How does a protein grip the face of a β-sheet where oily side chains lie among threonines? It has to cover the nonpolar surface while finding partners for the hydroxyls it buries. We meet this problem on a putative nickel-responsive regulator from Archaea, starting with a 92-residue minibinder. Structures here are computed rather than measured, and every effect on binding is a judgment drawn from a prediction model's assessment of the interface.

Here is the target: MTVERVGVSFEPRLLSKFDTLLKKRGYTNRSEAIRDLIRKEIIESEIKEEDGEVIGTLTIIYDHETGDITNKLLHLQHHHHQEITFTTHIHVDEQTCLEIVVIRGQLSRVKKFSENIKAIKGVKHGQLAITKTQS

And here is the starting binder: DDDDKRPYRFYILIFKRDENGIFEQVEPTSVEKTKKEALERVRELVEKYGMPEEALEEARKFLREVKGFDEFPYLAPNGMLIVVTVVPSELQ

The two are predicted to dock like this:
């Protein structure tokens, strides 16, 4: 057997719009169309060109007493100091810190910073959000 | 029954970008306990700092749809940046 079956959930309105689009494009079934979308996304990811500088936020929740997380965060922030335009630190409770970083830079650099931060042991959650509006 | 009673915390921050690209926080961080209170704070800031109505519309959509830890930054053309960060109690 050369295929793997998976279950996915969609909002009904989104799925209805997708089905309409599939018919316009001549697809006979969802699986065919989804595989083509996946291939297209993979190909575009491999040849993606950066579309420039972005502004966004990286929000991190972490246990400040786990390992050397504070030192690792400081070292990573120094490595990315050109992308960091502001940071704020909030003690949520005695063990948990919330850090919100306003970032600006090339999308690839910003994503790399986010990935590197999320990989640090002791980070409970990390979220990168890019602004919807163009500056 | 109201989902606004769930134990979330909503952190609302607002910044002004100066001509050098540096952001300064212009209000103390607000901490709200419900989506309604968070949206009302966003409305106040949008009005006070001359942000477009789109900022409020997008924040309302974000708050309606959020289901856990998430954040919503919005940068207005006038250099105001509003940030809403949602932290569920299980992460606190």
């Amino acid at each position: 057997m050369t295929v793997e079956r998976v279950g996915v959930s969609f909002e009904p309105r989104l799925l209805s719009k997708f089905d309409t689009l599939l018919k316009k494009r001549g697809y006979t079934n969802r699986s065919e169309a989804i595989r083509d979308l996946i291939r297209k996304e993979i190909i575009e990811s491999e040849i993606k060109e950066e579309d420039g500088e972005v502004i966004g936020t990286l929000t991190i929740i972490y246990d400040h007493e786990t390992g050397d997380i504070t030192n690792k965060l400081l070292h990573l922030q120094h490595h990315h100091h050109q992308e960091i335009t502001f940071t704020t630190h909030i003690h949520v409770d005695e063990q948990t810190c919330l850090e919100i970083v306003v970032i600006r830079g090339q999308l690839s650099r910003v994503k790399k910073f986010s990935e590197n931060i999320k990989a640090i042991k002791g980070v409970k959650h990390g979220q990168l959000a890019i602004t919807k509006t163009q500056s | 029954d109201d989902d606004d009673k769930r134990p979330y915390r909503f952190y609302i921050l607002i910044f002004k970008r100066d001509e050098n690209g540096i952001f300064e926080q212009v209000e103390p961080t607000s901490v709200e306990k419900t989506k309604k209170e968070a949206l009302e704070r966003v409305r106040e800031l949008v009005e006070k700092y001359g942000m477009p109505e789109e900022a409020l519309e997008e924040a309302r959509k974000f708050l309606r749809e959020v289901k856990g830890f998430d954040e919503f930054p919005y940068l207005a053309p006038n250099g105001m940046l509003i940030v809403v960060t949602v932290v569920p109690s299980e992460l606190q």

Each mutant is built from, and compared with, the best design so far, which we call the reference.

## Leu81→Ala

Leu81→Ala is predicted to diminish binding greatly. The binder's leucine reaches from a strand to target Val102, and with alanine the model cannot place the binder reliably. A methyl group is probably too short to cover that valine.

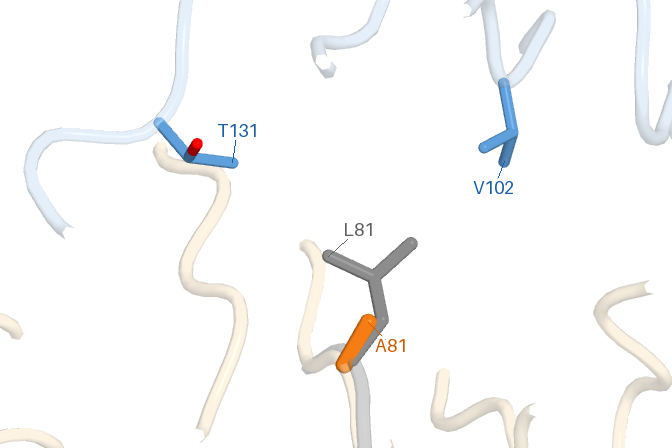
Leu81→Ala is overlaid on the earlier pose near target Val102 and Thr131, with the old side chain gray, the new one orange and target residues blue. These views use one predicted model apiece and draw its polar contacts as dashes; only those that persist from model to model count as bonds in the text.

## Phe69→Glu

With Phe69→Glu, computed binding goes down. This loop phenylalanine rests against target Thr59, Ile61, His125 and Gln127, whereas the mutant's placement is uncertain. Burying a charge in place of the ring is presumably costly.

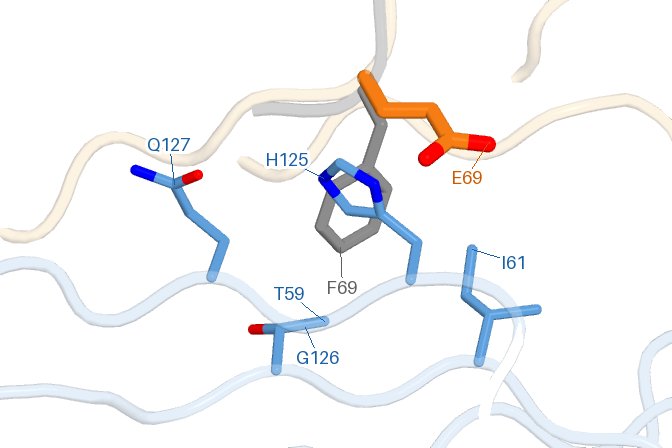
Phe69→Glu is overlaid on the earlier pose beside target Thr59, Ile61, His125 and Gln127.

## Ile22→Tyr/Glu71→Asn

Together, Ile22→Tyr/Glu71→Asn are expected to enhance affinity greatly, and this mutant becomes the reference. Both positions lie in strands. Tyr22 meets target Thr85, where isoleucine has no steady partner. Asn71 keeps glutamate's hydrogen bonds to target Thr57 and Thr59 and adds bonds to the backbone of Thr57 and Gln127, plausibly because an amide donates as well as accepts.

Elsewhere, binder Phe69 gains target Ile60, while binder Tyr74 and Leu75 let go of target Thr133. We cannot credit either change alone.

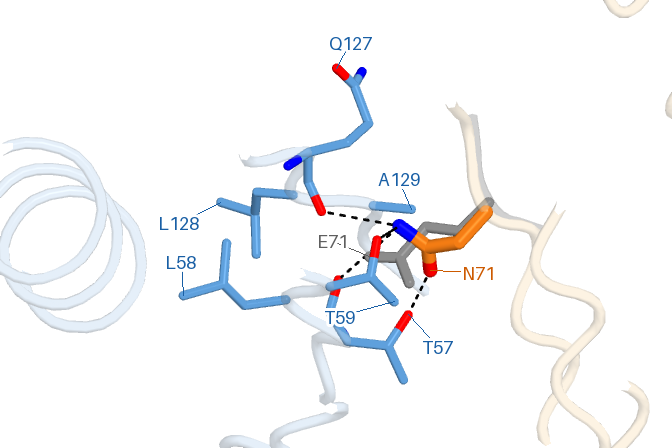
Glu71→Asn appears with target Thr57, Thr59, Gln127 and Ala129.

## Phe23→Leu

Phe23→Leu is computed to be strongly unfavorable. This strand position keeps target Val102 but loses Ile55. Binder Asn71 also gives up a hydrogen bond to target Thr57, and binder Pro73 leaves target Thr131, suggesting that the disturbance spreads across the interface.

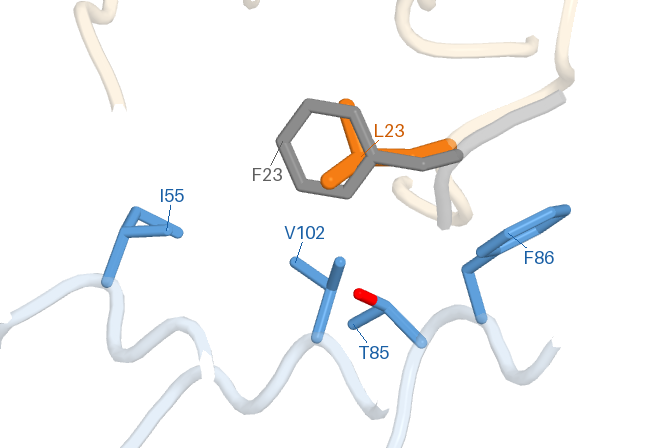
Phe23→Leu is shown among target Ile55, Thr85, Phe86 and Val102.

## Gln25→Arg

The Gln25→Arg mutant is much less likely to bind, by the model. Either side chain lies against target Phe86 from this strand position, so the contacts do not explain the drop.

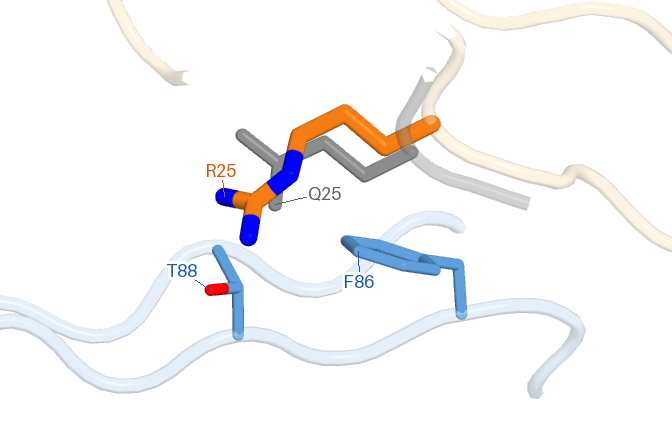
Gln25→Arg is drawn with target Phe86 and Thr88.

## Asp70→Arg

After Asp70→Arg, computed binding goes down sharply. The binder's strand aspartate touches target Gln127, and arginine leaves no trustworthy pose. The reversed charge or the extra bulk could be responsible.

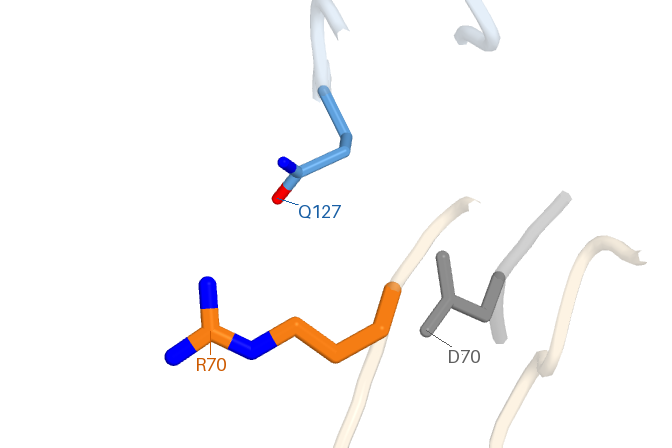
Asp70→Arg appears beside target Gln127.

## Tyr11→Trp

Tyr11→Trp is expected to reduce affinity. From the binder's first strand, tyrosine covers target Ile90 and Leu98. Tryptophan meets target Thr57 and Val102 instead, with the binder docked differently, perhaps because the larger ring does not fit the original spot.

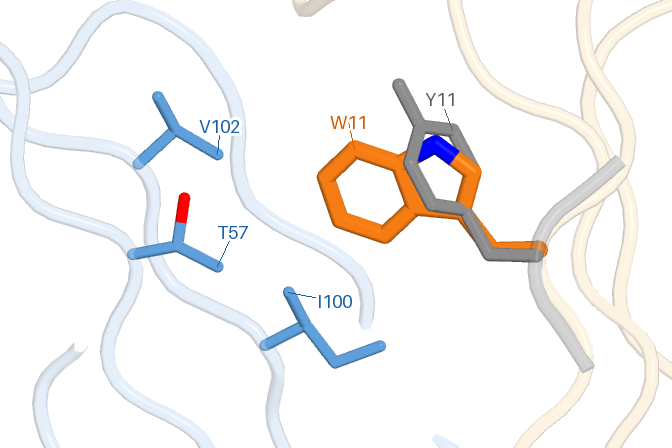
Tyr11→Trp is shown near target Thr57, Ile100 and Val102, with the old binder overlaid on the new pose.

## Leu13→Val

Leu13→Val is predicted to boost binding, so we carry it forward. Valine, also in the first strand, keeps target Ile100 and adds Thr87. Nearby, binder Phe15 moves from target Phe86 to Thr85 and Thr87, and binder Phe23 gains a backbone hydrogen bond to target Thr85, although binder Tyr22 and Gln25 lose contacts. A compact, β-branched residue suits a strand and may let the neighboring backbone settle against the target.

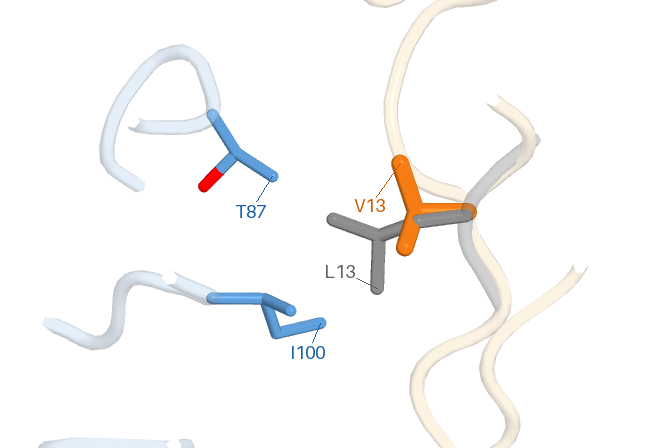
Leu13→Val is shown near target Thr87 and Ile100, with the old binder overlaid on the new pose.

## Thr29→Met/Pro73→Glu

Thr29→Met/Pro73→Glu makes binding far less likely, by the model. In the reference, loop residue Thr29 touches target Ile90, and strand residue Pro73 sits on target Thr57, Ala129 and Thr131. The mutant has no dependable pose. Glutamate may suit proline's uncharged patch poorly, but we cannot separate the two changes.

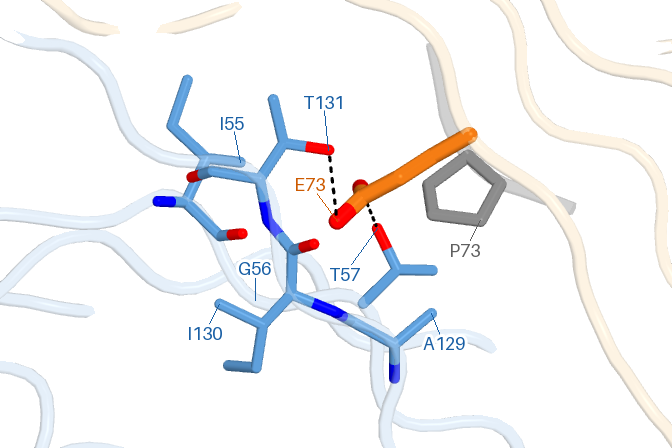
Pro73→Glu is drawn with target Ile55, Thr57, Ala129 and Thr131.

## Tyr11→Asp

Tyr11→Asp is predicted to diminish binding severely. Tyrosine now rests on target Leu98, while aspartate only grazes Ile90 and Leu98. The binder shifts, losing contacts with target Thr85 and Thr87. Taken with the tryptophan result, this suggests a need for nonpolar surface of about tyrosine's size.

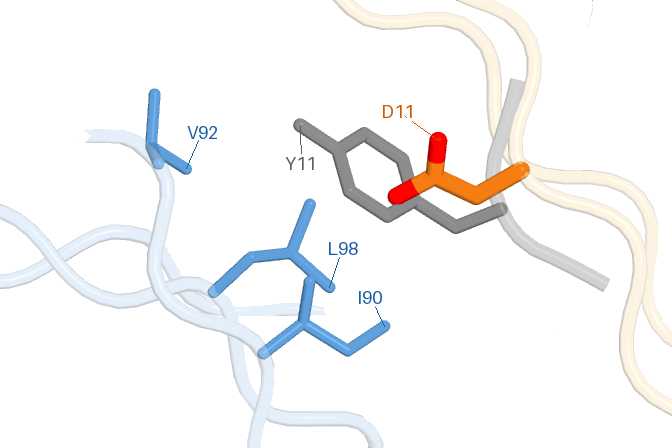
Tyr11→Asp appears with target Ile90, Val92 and Leu98.

## Phe23→Val

Phe23→Val leaves computed binding about level, and the reference keeps phenylalanine. Valine retains target Thr85 and Val102, including the backbone hydrogen bond to Thr85, but loses Ile55. Leucine loses Ile55 too, so that contact alone cannot explain their different outcomes. Valine's preference for strands may help, as may the backbone bond that arrives with Leu13→Val.

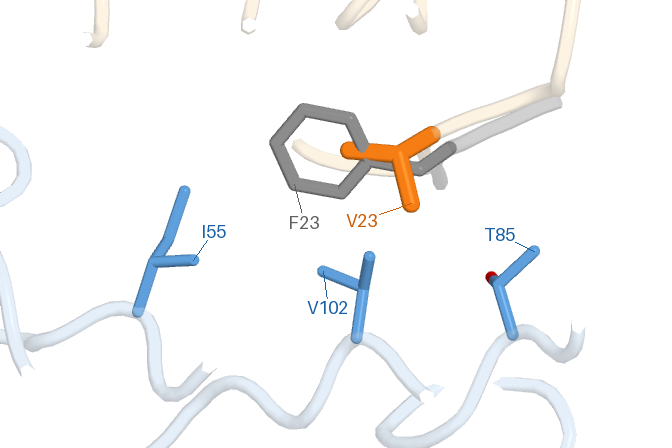
Phe23→Val is shown beside target Ile55, Thr85 and Val102.

## Phe15→Leu

With Phe15→Leu, computed binding goes up, giving us a new reference. This first-strand position trades target Thr85, Thr87 and Val102 for Phe86. Binder Val13 also moves onto that ring, leaving target Thr87 and Ile100, while binder Tyr22 regains target Thr85 and hydrogen-bonds to the backbone of His81. The smaller side chain seems to let this whole region fit together better.

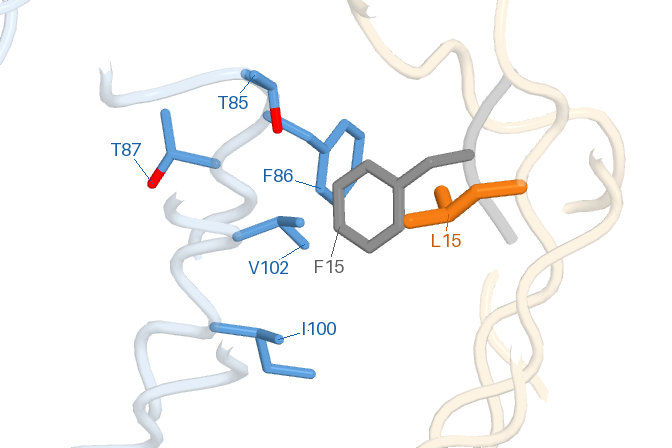
Phe15→Leu is drawn among target Thr85, Phe86, Thr87 and Val102.

## Gln92→Met

Gln92→Met is computed to be roughly neutral and is not kept. The binder's terminal residue swaps a hydrogen bond to target Lys124 for nonpolar contact with target Val92. These may offset each other, or both may matter little.

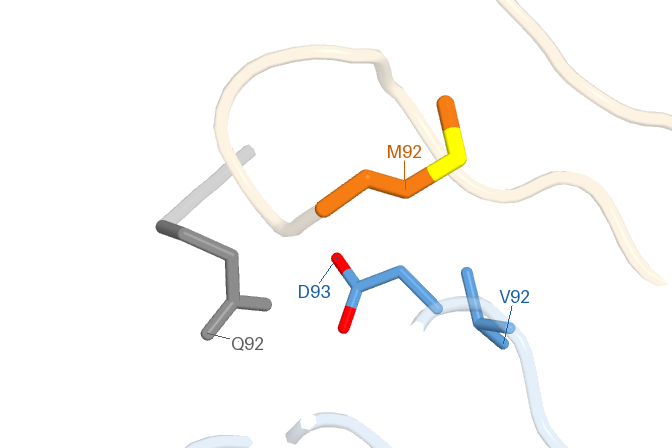
Gln92→Met is shown near target Val92 and Asp93, with the old binder overlaid on the new pose.

## Tyr22→Phe/Leu81→Ala

The pair Tyr22→Phe/Leu81→Ala is expected to reduce affinity steeply. Lacking the hydroxyl, Phe22 keeps target Thr85 but loses both its hydrogen bond and its packing with His81. Ala81 no longer reaches target Val102, and binder Asn71 loses a hydrogen bond to target Thr57. Since Leu81→Ala alone is strongly unfavorable in the starting design's prediction, we cannot tell what the hydroxyl is worth.

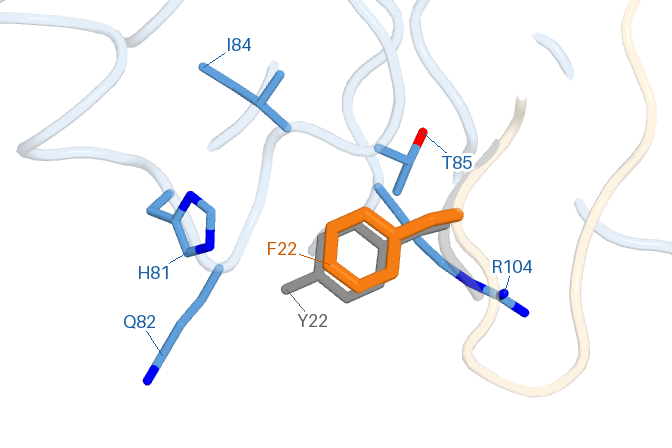
Tyr22→Phe appears with target His81, Thr85 and Arg104.

## Tyr22→His

The Tyr22→His mutant is about as likely to bind as the reference, by the model, and tyrosine stays. Histidine likewise touches target His81 and Thr85 and bonds to the His81 backbone, so another polar ring can apparently serve. Binder Val13 loses target Phe86, and binder Asn20 its hydrogen bond to target Arg104, at no evident net cost.

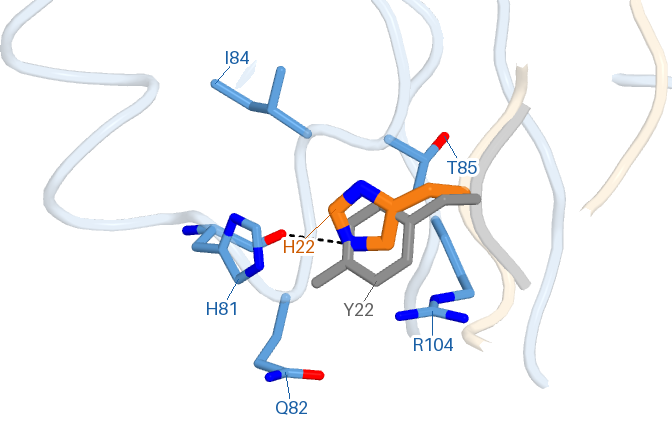
Tyr22→His is drawn with target His81, Thr85 and Arg104.

## Pro7→Val

Pro7→Val has essentially no predicted effect on binding, and proline remains. Neither residue makes steady contact with the target from this binder loop, which probably explains the indifference.

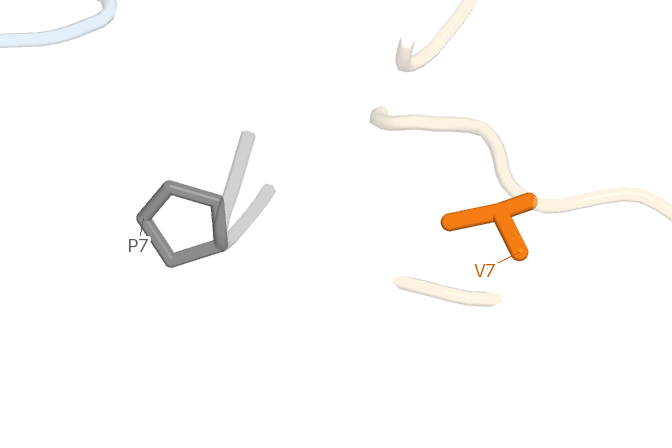
Pro7→Val is shown with no target residue near enough to draw.

## What this target wants

The best design carries Leu13→Val/Phe15→Leu/Ile22→Tyr/Glu71→Asn. By the model, it is far more likely to bind than the starting binder, and its interface is confidently predicted.

Its sequence is: DDDDKRPYRFYIVILKRDENGYFEQVEPTSVEKTKKEALERVRELVEKYGMPEEALEEARKFLREVKGFDNFPYLAPNGMLIVVTVVPSELQ

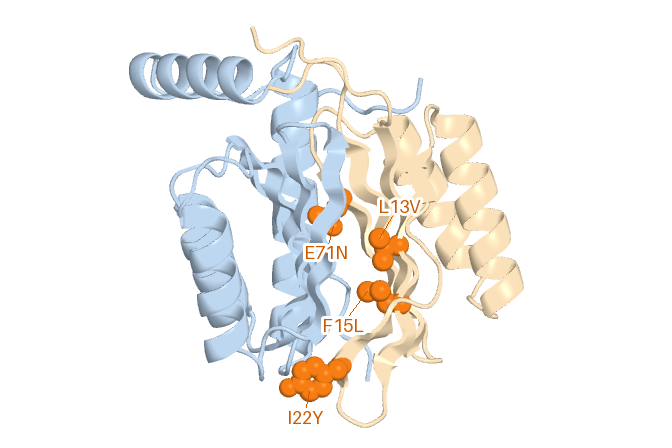
The final complex has the target in pale blue, the binder in pale orange and the side chains that differ from the start as orange spheres.

The predictions favor nonpolar cover of well-matched size. That means binder Tyr11 on target Ile90 and Leu98, binder Phe69 around target Ile61 and His125, and binder Leu81 on target Val102. Binder Pro73 covers target Ala129 and its neighbors, though it is never tested alone. Smaller side chains are preferred at binder Val13 and Leu15, against target Phe86, and position 23 accepts phenylalanine or valine.

They also favor neutral hydrogen-bonding groups, introduced here as a pair: asparagine at 71 for the target's threonines and backbone, and tyrosine at 22 for the backbone of target His81, with histidine doing about as well there. Binder positions 7 and 92 tolerate the changes tried. What the predictions tell us to avoid is a carboxylate at 11 or 69, arginine at 25 or 70, tryptophan at 11, leucine at 23 and alanine at 81.